# Editing a minibinder against an Aquimarina DUF4251 protein

The target is a DUF4251 domain-containing protein from Aquimarina, possibly just one domain of it: MNYLFKLLIISSFIGVVSCKSSEVTNQKKADQFVKLQELIESKSYQIDINAIYPFNTAATTQVLNNILFQTGNSAARIDVRGNGNYIKISDDKVKANLAFFGERQISGNYGRTDGGIQLDDSVQKYTVTKNDKKKTLSIKFNANDGIENFSVTIIASINMRVSIGVNSSHLNRISYDGTIETLEEGFNDL

The starting design is a 66-residue, three-helix minibinder: QRHRSEQDRRIFESFQKLFREAQEGGQPHKVIFFFQQILSFLKRNGDPHLYRLLEELYEEFLRELQ

Here is the predicted structure of the unmutated complex.
């Protein structure tokens, strides 16, 4: 057996070890992705909202920056941890409270106390699409706040972080980030 | 003290300007949810004096919309 043949065998073993190390890392991500998928497919989960990414005009951006600059926030990103912002899903029901720092052109009653988006409805057109390559899940549904319909898109990652887009015909898209977890007790009390 | 008072005045004036611009544009309603969210934020995280000033200004805006 010549030296070149021994080098080819050694190169093959080195390649196999590298593939096994990549397979173990990929298997951990695949396992995490299965766990994420099981959580989402259970239709029993909640999202705690950490931050808001408003899409504003120059005028509302200026107001936000004037008010927020001493808090460490800006019109580009507002930290709302602990301010009671969430999305909760239980079967075909959604309950959500989402702060909204933007313009919203609707006909209707100005009687809301905080001006946010408040959902307590049955989800419509609930779909889940997975991206095996990125190990993400896309959740999409529609829900009504009693005034208008919203389209909600949630992108969940294996680290249990989510990005959220909320749209309607009457507002510019609002983005959020947060964390997804198993639905806690008390949903029925809502 | 002087910086806080100047900042409060600047904030108050920007709030007024935003409403006037929306009103002159014929769509004062488009900023109502924004004002409500700002007031809610200031109630939790802001100076009580500034909150009261802006709350009174907002209520005046609501009366103008009736």
């Amino acid at each position: 057996m010549n030296y070149l043949f021994k080098l080819l065998i050694i190169s093959s073993f080195i390649g196999v070890v590298s593939c096994k190390s990549s397979e173990v890392t990929n298997q951990k991500k695949a396992d995490q992705f299965v766990k994420l998928q099981e959580l989402i497919e259970s239709k029993s989960y909640q999202i705690d909202i950490n931050a808001i990414y408003p899409f504003n005009t120059a005028a509302t951006t200026q107001v936000l920056n004037n008010i927020l600059f001493q808090t460490g926030n800006s019109a580009a990103r507002i930290d709302v941890r602990g301010n009671g912002n969430y999305i909760k899903i239980s079967d075909d029901k959604v309950k959500a409270n989402l702060a909204f720092f933007g313009e919203r052109q609707i006909s209707g009653n100005y009687g809301r106390t905080d001006g946010g988006i408040q959902l307590d409805d049955s989800v419509q057109k609930y779909t889940v699409t997975k991206n095996d390559k990125k190990k993400t899940l896309s959740i999409k549904f529609n829900a009504n706040d009693g005034i208008e319909n919203f389209s909600v898109t949630i992108i969940a990652s294996i680290n249990m972080r989510v990005s959220i887009g909320v749209n309607s015909s009457h507002l510019n898209r609002i983005s959020y980030d947060g964390t997804i977890e198993t639905l806690e007790e008390g949903f029925n009390d809502l | 003290q002087r910086h806080r008072s100047e900042q409060d005045r600047r904030i108050f004036e920007s709030f007024q300007k935003l409403f006037r611009e929306a009103q002159e544009g014929g769509q004062p309603h488009k900023v109502i949810f924004f004002f409500q969210q700002i007031l809610s934020f200031l109630k939790r995280n802001g100076d009580p004096h500034l909150y009261r000033l802006l709350e009174e200004l907002y209520e005046e805006f609501l009366r103008e919309l009736q």

Every structure and effect on binding here is computed, not measured.

The binder's first helix lays I11 and L18 along a target helix spanning A59 to L68. Its second helix sets F34, I38 and F41 between that helix and the target's F101. Nearby, binder Q36 and Q37 hydrogen-bond to the backbone of the target's loops.

## Trial 1

The Q7T, H29M, Q37L variant is predicted to bind worse than the start. The model cannot place it with confidence. Q37 hydrogen-bonds to the backbone of target F100 and D114, which leucine's side chain cannot do. That may be the cost, though Q7's bond to target Q70 and H29's contact with target Y110 are also at stake.

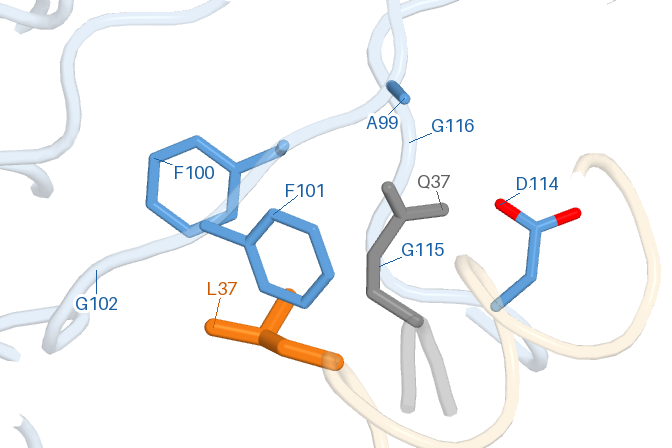
Q37L near target F100, F101 and D114, with the old side chain gray, the new one orange and target residues blue. These views use one predicted model apiece and draw its polar contacts as dashes; only those that persist from model to model count as bonds in the text.

## Trial 2

With Q36H and Q37Y, predicted affinity drops. No reliable pose emerges. Both glutamines bond to target backbone, Q36 at Y110 and G115, and stiffer rings may be unable to reach the same partners.

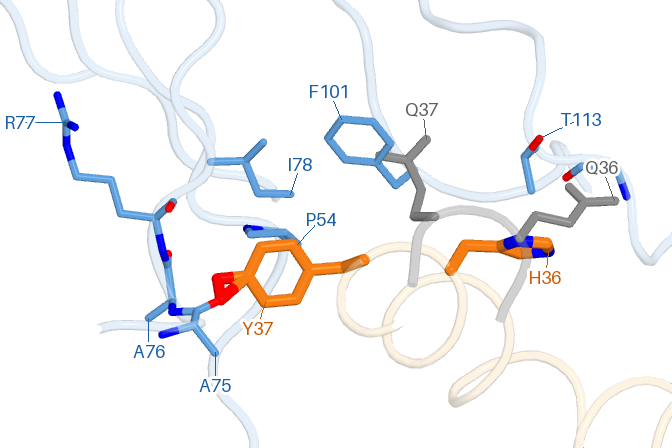
Q37Y and Q36H with target I78, F101, R112 and T113.

## Trial 3

Next come F35L and F41W, which are predicted to bind better. Position 35 has no steady target contact before or after. W41 keeps phenylalanine's contacts with target L68 and F101, reaches T71 and I78, and hydrogen-bonds to the D79 backbone. Tryptophan's larger ring and its NH donor are the likely explanation, although it is not tested alone. Both edits carry forward.

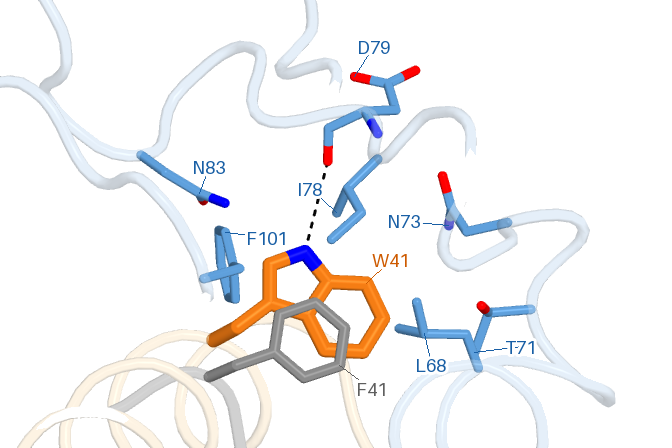
F41W among target L68, T71, I78, D79 and F101.

## Trial 4

Should I11Q, F34M and I38H be adopted, the target is expected to be held far more weakly. The pose becomes uncertain. All three original residues lie against the target helix, with I11 on I67 and I38 on L64 and I67. Polar replacements plausibly suit that greasy surface poorly.

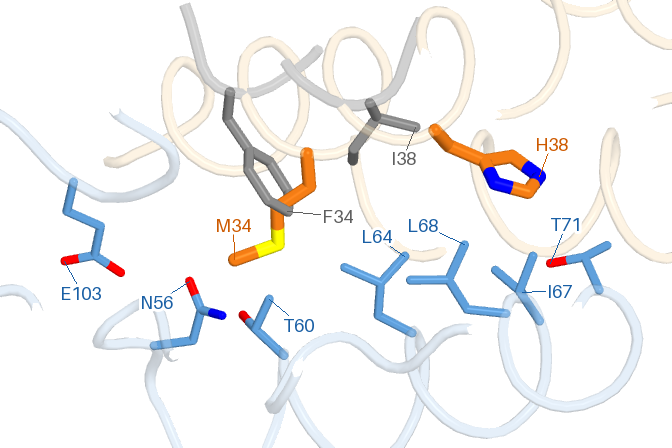
F34M and I38H with target T60, L64, I67 and L68.

## Trial 5

The L18M, Q37R variant is expected to bind far worse. It has no dependable placement. L18 only grazes the target, while Q37 tucks against target A99, F101 and G115 and bonds to the F100 backbone. Arginine may be too long and too charged for that niche.

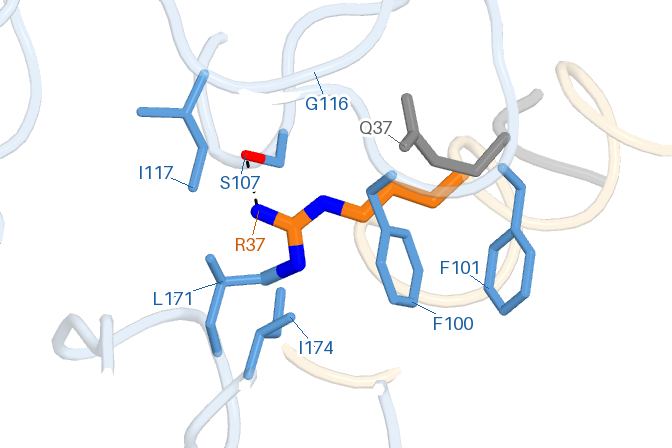
Q37R with target F100, F101 and G116.

## Trial 6

With Q7Y, S14L and F34R, predicted affinity falls sharply. The model finds no convincing pose. Q7 and S14 make only light contact, but F34 nestles among target V63, L64 and F101, where burying a charge would likely be costly.

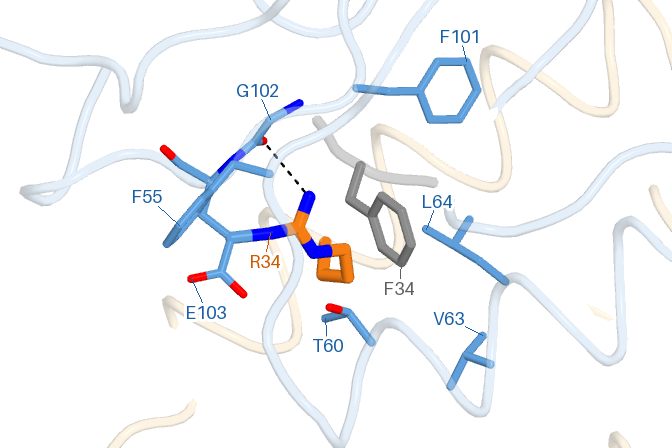
F34R among target T60, V63, L64 and F101.

## Trial 7

L18I and L42F are predicted to bind worse than the best design so far. I18 sits more firmly on target A59, T60 and V63, and F42 keeps leucine's contact with target I67. Elsewhere, the binder gains some loop contacts, but F15 leaves target V63 and I67, and I38 leaves target L64. That lost hydrophobic packing may outweigh the gains.

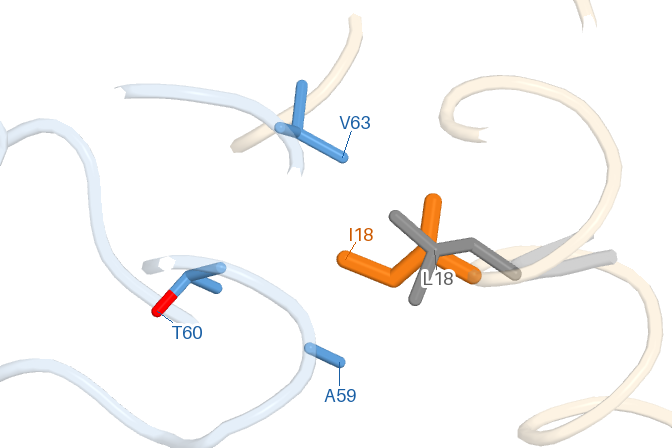
L18I beside target A59, T60 and V63.

## Trial 8

Adopting I38Q, L42M and L54Y would be expected to loosen the hold greatly. The binder's position is left unresolved. All three original side chains meet target I67, though L54 only just. As in trial 4, a polar group at position 38 is a reasonable suspect.

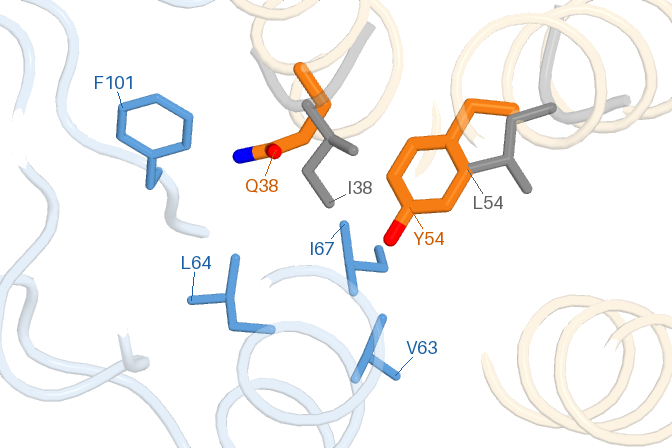
I38Q and L54Y, overlaid on the earlier design's pose, with target V63, L64, I67 and F101.

## Trial 9

The L18Y, H29F, L42N variant is predicted to bind about as well as the best design so far. Y18 rests on the target helix and hydrogen-bonds to target E103, while F29 adds target G108 to its Y110 contact. The polar N42, however, lets go of target I67. Gains and losses may cancel, and the edits are not kept.

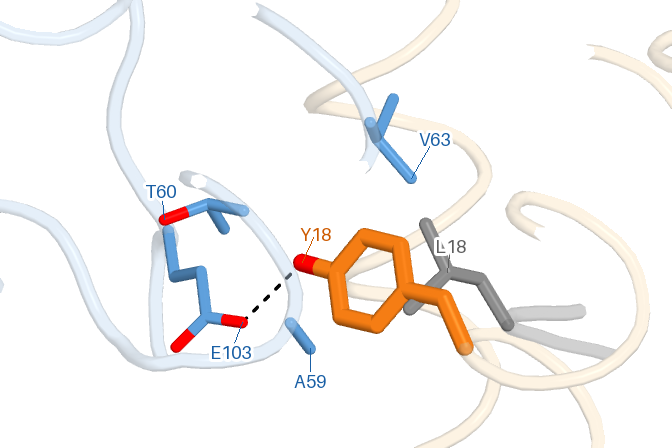
L18Y with target A59, T60, V63 and E103.

## Trial 10

With Q36R and Q37Y, modelled affinity worsens greatly. No trustworthy pose is found. In the best design so far, these glutamines bond to the backbone of target T113 and F100, respectively. As in trial 2, bulkier replacements may not fit against the loops.

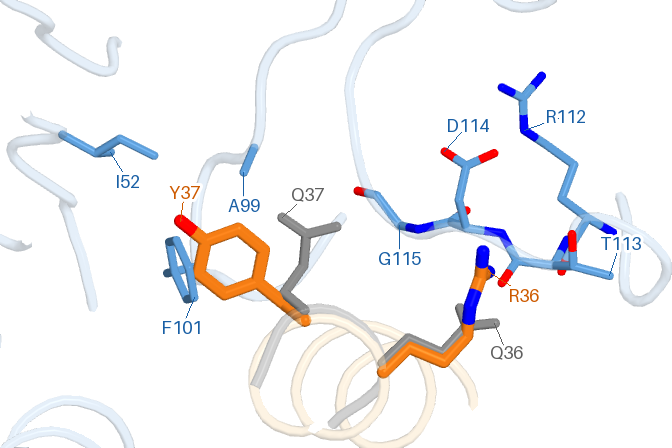
Q37Y and Q36R, overlaid on the earlier design's pose, with target A99, F101, T113 and D114.

## Trial 11

F15Y and Q37L come out far worse in predicted binding. The docking is uncertain. Tyrosine brings a hydroxyl to where F15 meets the nonpolar target residues V63 and I67, and leucine again removes Q37's amide. Either could be responsible.

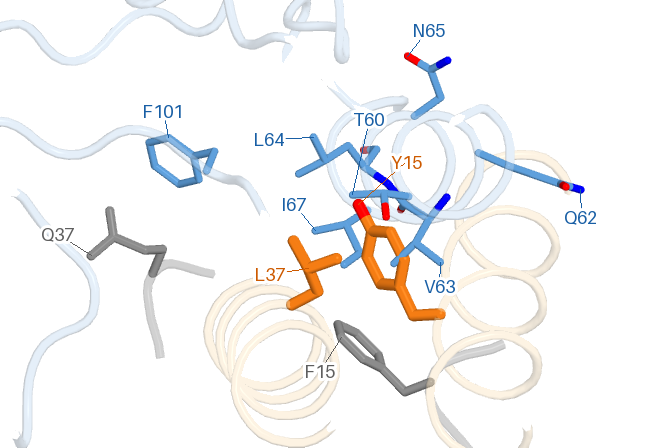
Q37L and F15Y, overlaid on the earlier design's pose, with target V63, I67 and F101.

## Trial 12

Should H29W, F34I and Q37V go in, a much weaker hold is expected. The model settles on no clear pose. Valine cannot make Q37's side-chain hydrogen bond, and isoleucine, branched close to the backbone, may fit poorly where F34 meets target L64 and F101.

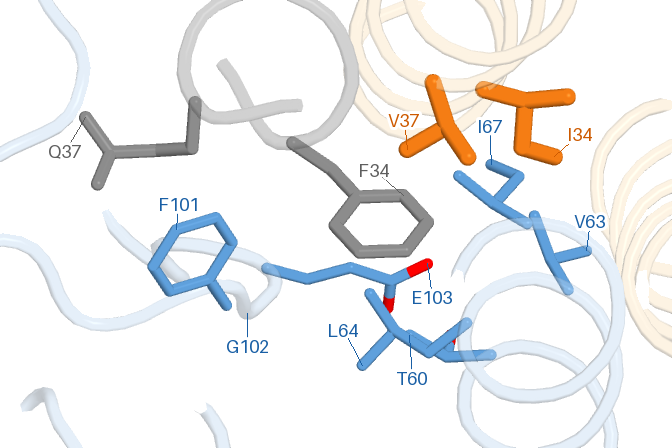
Q37V and F34I, overlaid on the earlier design's pose, with target V63, L64, F101 and G102.

## Trial 13

The F15M, I38V, L50F variant is predicted to bind worse. M15 keeps target V63 but loses I67, and the shorter V38 keeps target I67 but loses L64. Position 50 still just brushes target I67. Thinning the packing at two places at once may explain the decline.

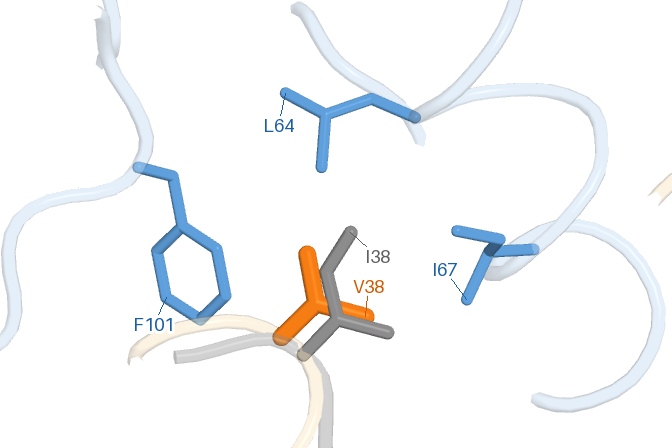
I38V beside target L64, I67 and F101.

## Trial 14

With K30L and I38S, predicted affinity drops steeply. The complex cannot be modelled confidently. Leucine cannot form K30's salt bridge with target E103, and serine is small and polar where I38 covers target L64 and I67. Both plausibly contribute.

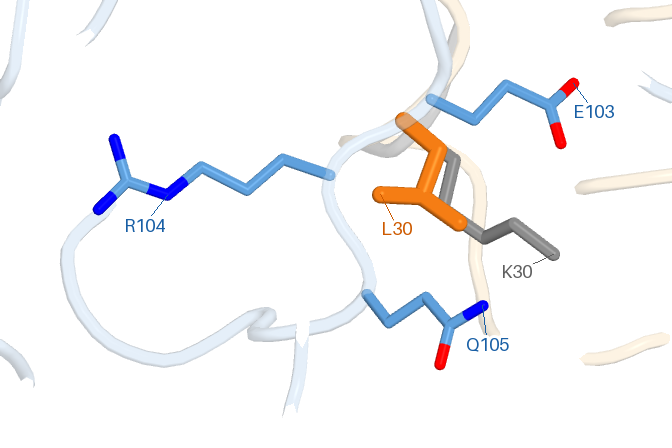
K30L, overlaid on the earlier design's pose, with target E103, R104 and Q105.

## Trial 15

F15W and Q36M are predicted to bind worse. There is no firm pose to inspect. Tryptophan may crowd target V63 and I67, while methionine lacks the amide that suits Q36's bond to the target T113 backbone.

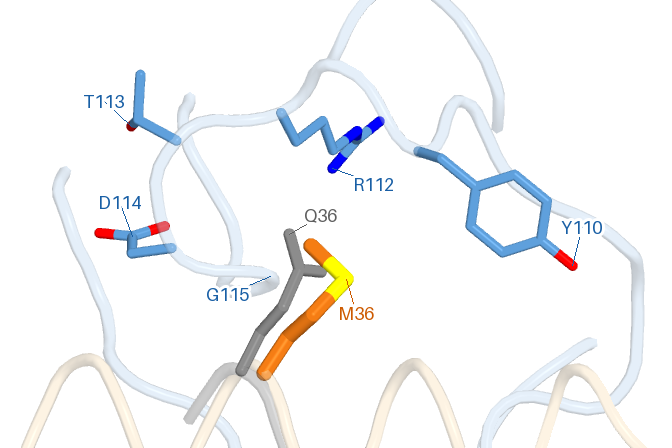
Q36M with target Y110, T113, D114 and G115.

## Trial 16

With Q7T, F34L and L50K adopted, the target is expected to be held far more tightly. K50 hydrogen-bonds to the backbone of target I67 and F69, which leucine barely approached, and lysine's amine suits the exposed carbonyls at a helix's end. L34 keeps target F101 and G102 but gives up T60, V63 and L64. T7 remains peripheral.

Elsewhere, Q37 gains a bond to target D114, L54 settles on target I67, and W41 trades target T71 for N73. The smaller L34 may let the binder reseat, but no single edit can be credited. All three carry forward.

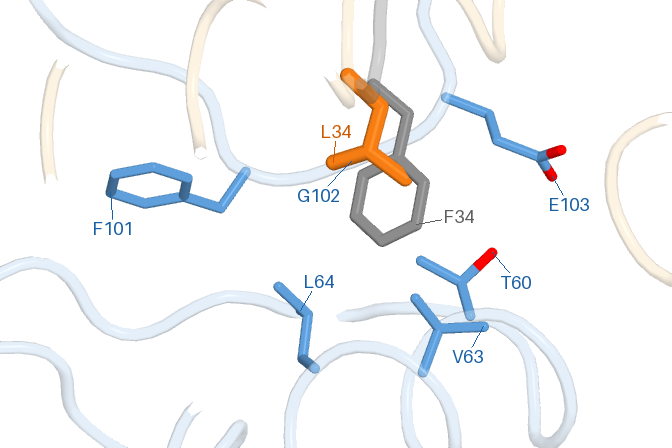
F34L with target V63, L64, F101 and G102.

## Trial 17

The T7E, L18R, W41M variant is expected to bind far worse. Its placement is unreliable. Methionine lacks the broad ring W41 spreads over target L68, I78 and F101, and the NH that bonds to the D79 backbone. R18 also brings charge to the nonpolar target residues A59 and V63, so the blame may be shared.

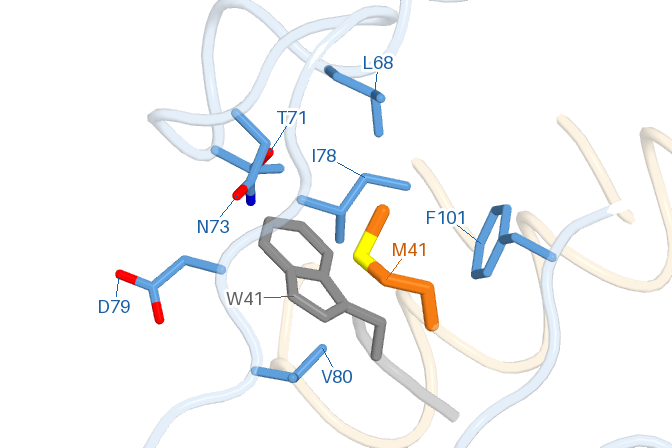
W41M among target L68, N73, I78, D79 and F101.

## Trial 18

With R10K, I38V and D47E, predicted affinity improves. K10 retains a backbone hydrogen bond to target N66, the longer E47 just reaches target T71, and W41 regains T71. V38 keeps target I67 and F101 but loses L64, as it did in trial 13, so the outcome evidently depends on the accompanying residues. These small contact changes do not clearly explain the gain. All three edits are kept.

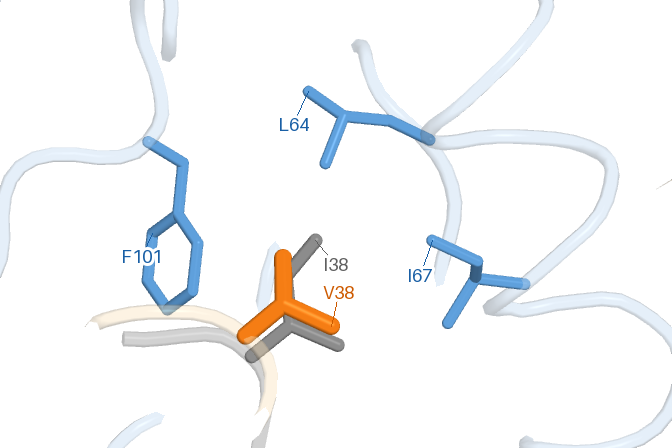
I38V with target L64, I67 and F101.

## The final design

The overall best comes from trial 18: QRHRSETDRKIFESFQKLFREAQEGGQPHKVIFLLQQVLSWLKRNGEPHKYRLLEELYEEFLRELQ

It carries Q7T, R10K, F34L, F35L, I38V, F41W, D47E and L50K. Its modelled interface is confident, and it is predicted to bind far better than the start.

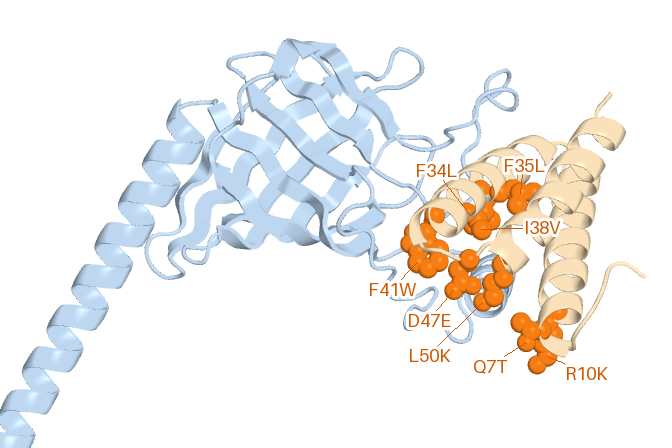
The final complex, with the target pale blue, the binder pale orange and side chains that differ from the start as orange spheres.

## What this target wants

The predictions favor a hydrophobic center covering target V63, I67 and F101. The binder supplies it through I11, F15, L18, L42 and L54, with leucine at 34 and valine or isoleucine at 38. Bigger is not automatically better here, but position 41 appears to reward tryptophan, which both packs and donates a hydrogen bond.

Around that center, they favor polar side chains that meet the target's backbone: Q37 at F100, R44 at N83, and K50 at I67 and F69. Binder K30 adds a salt bridge to target E103.

Since edits always came in groups, the cautions are inferences. The predictions argue against replacing Q37, and more tentatively Q36 or F15, as every variant that did so fared worse. They also disfavor methionine at 41, arginine, isoleucine or methionine at 34, and polar side chains at 38.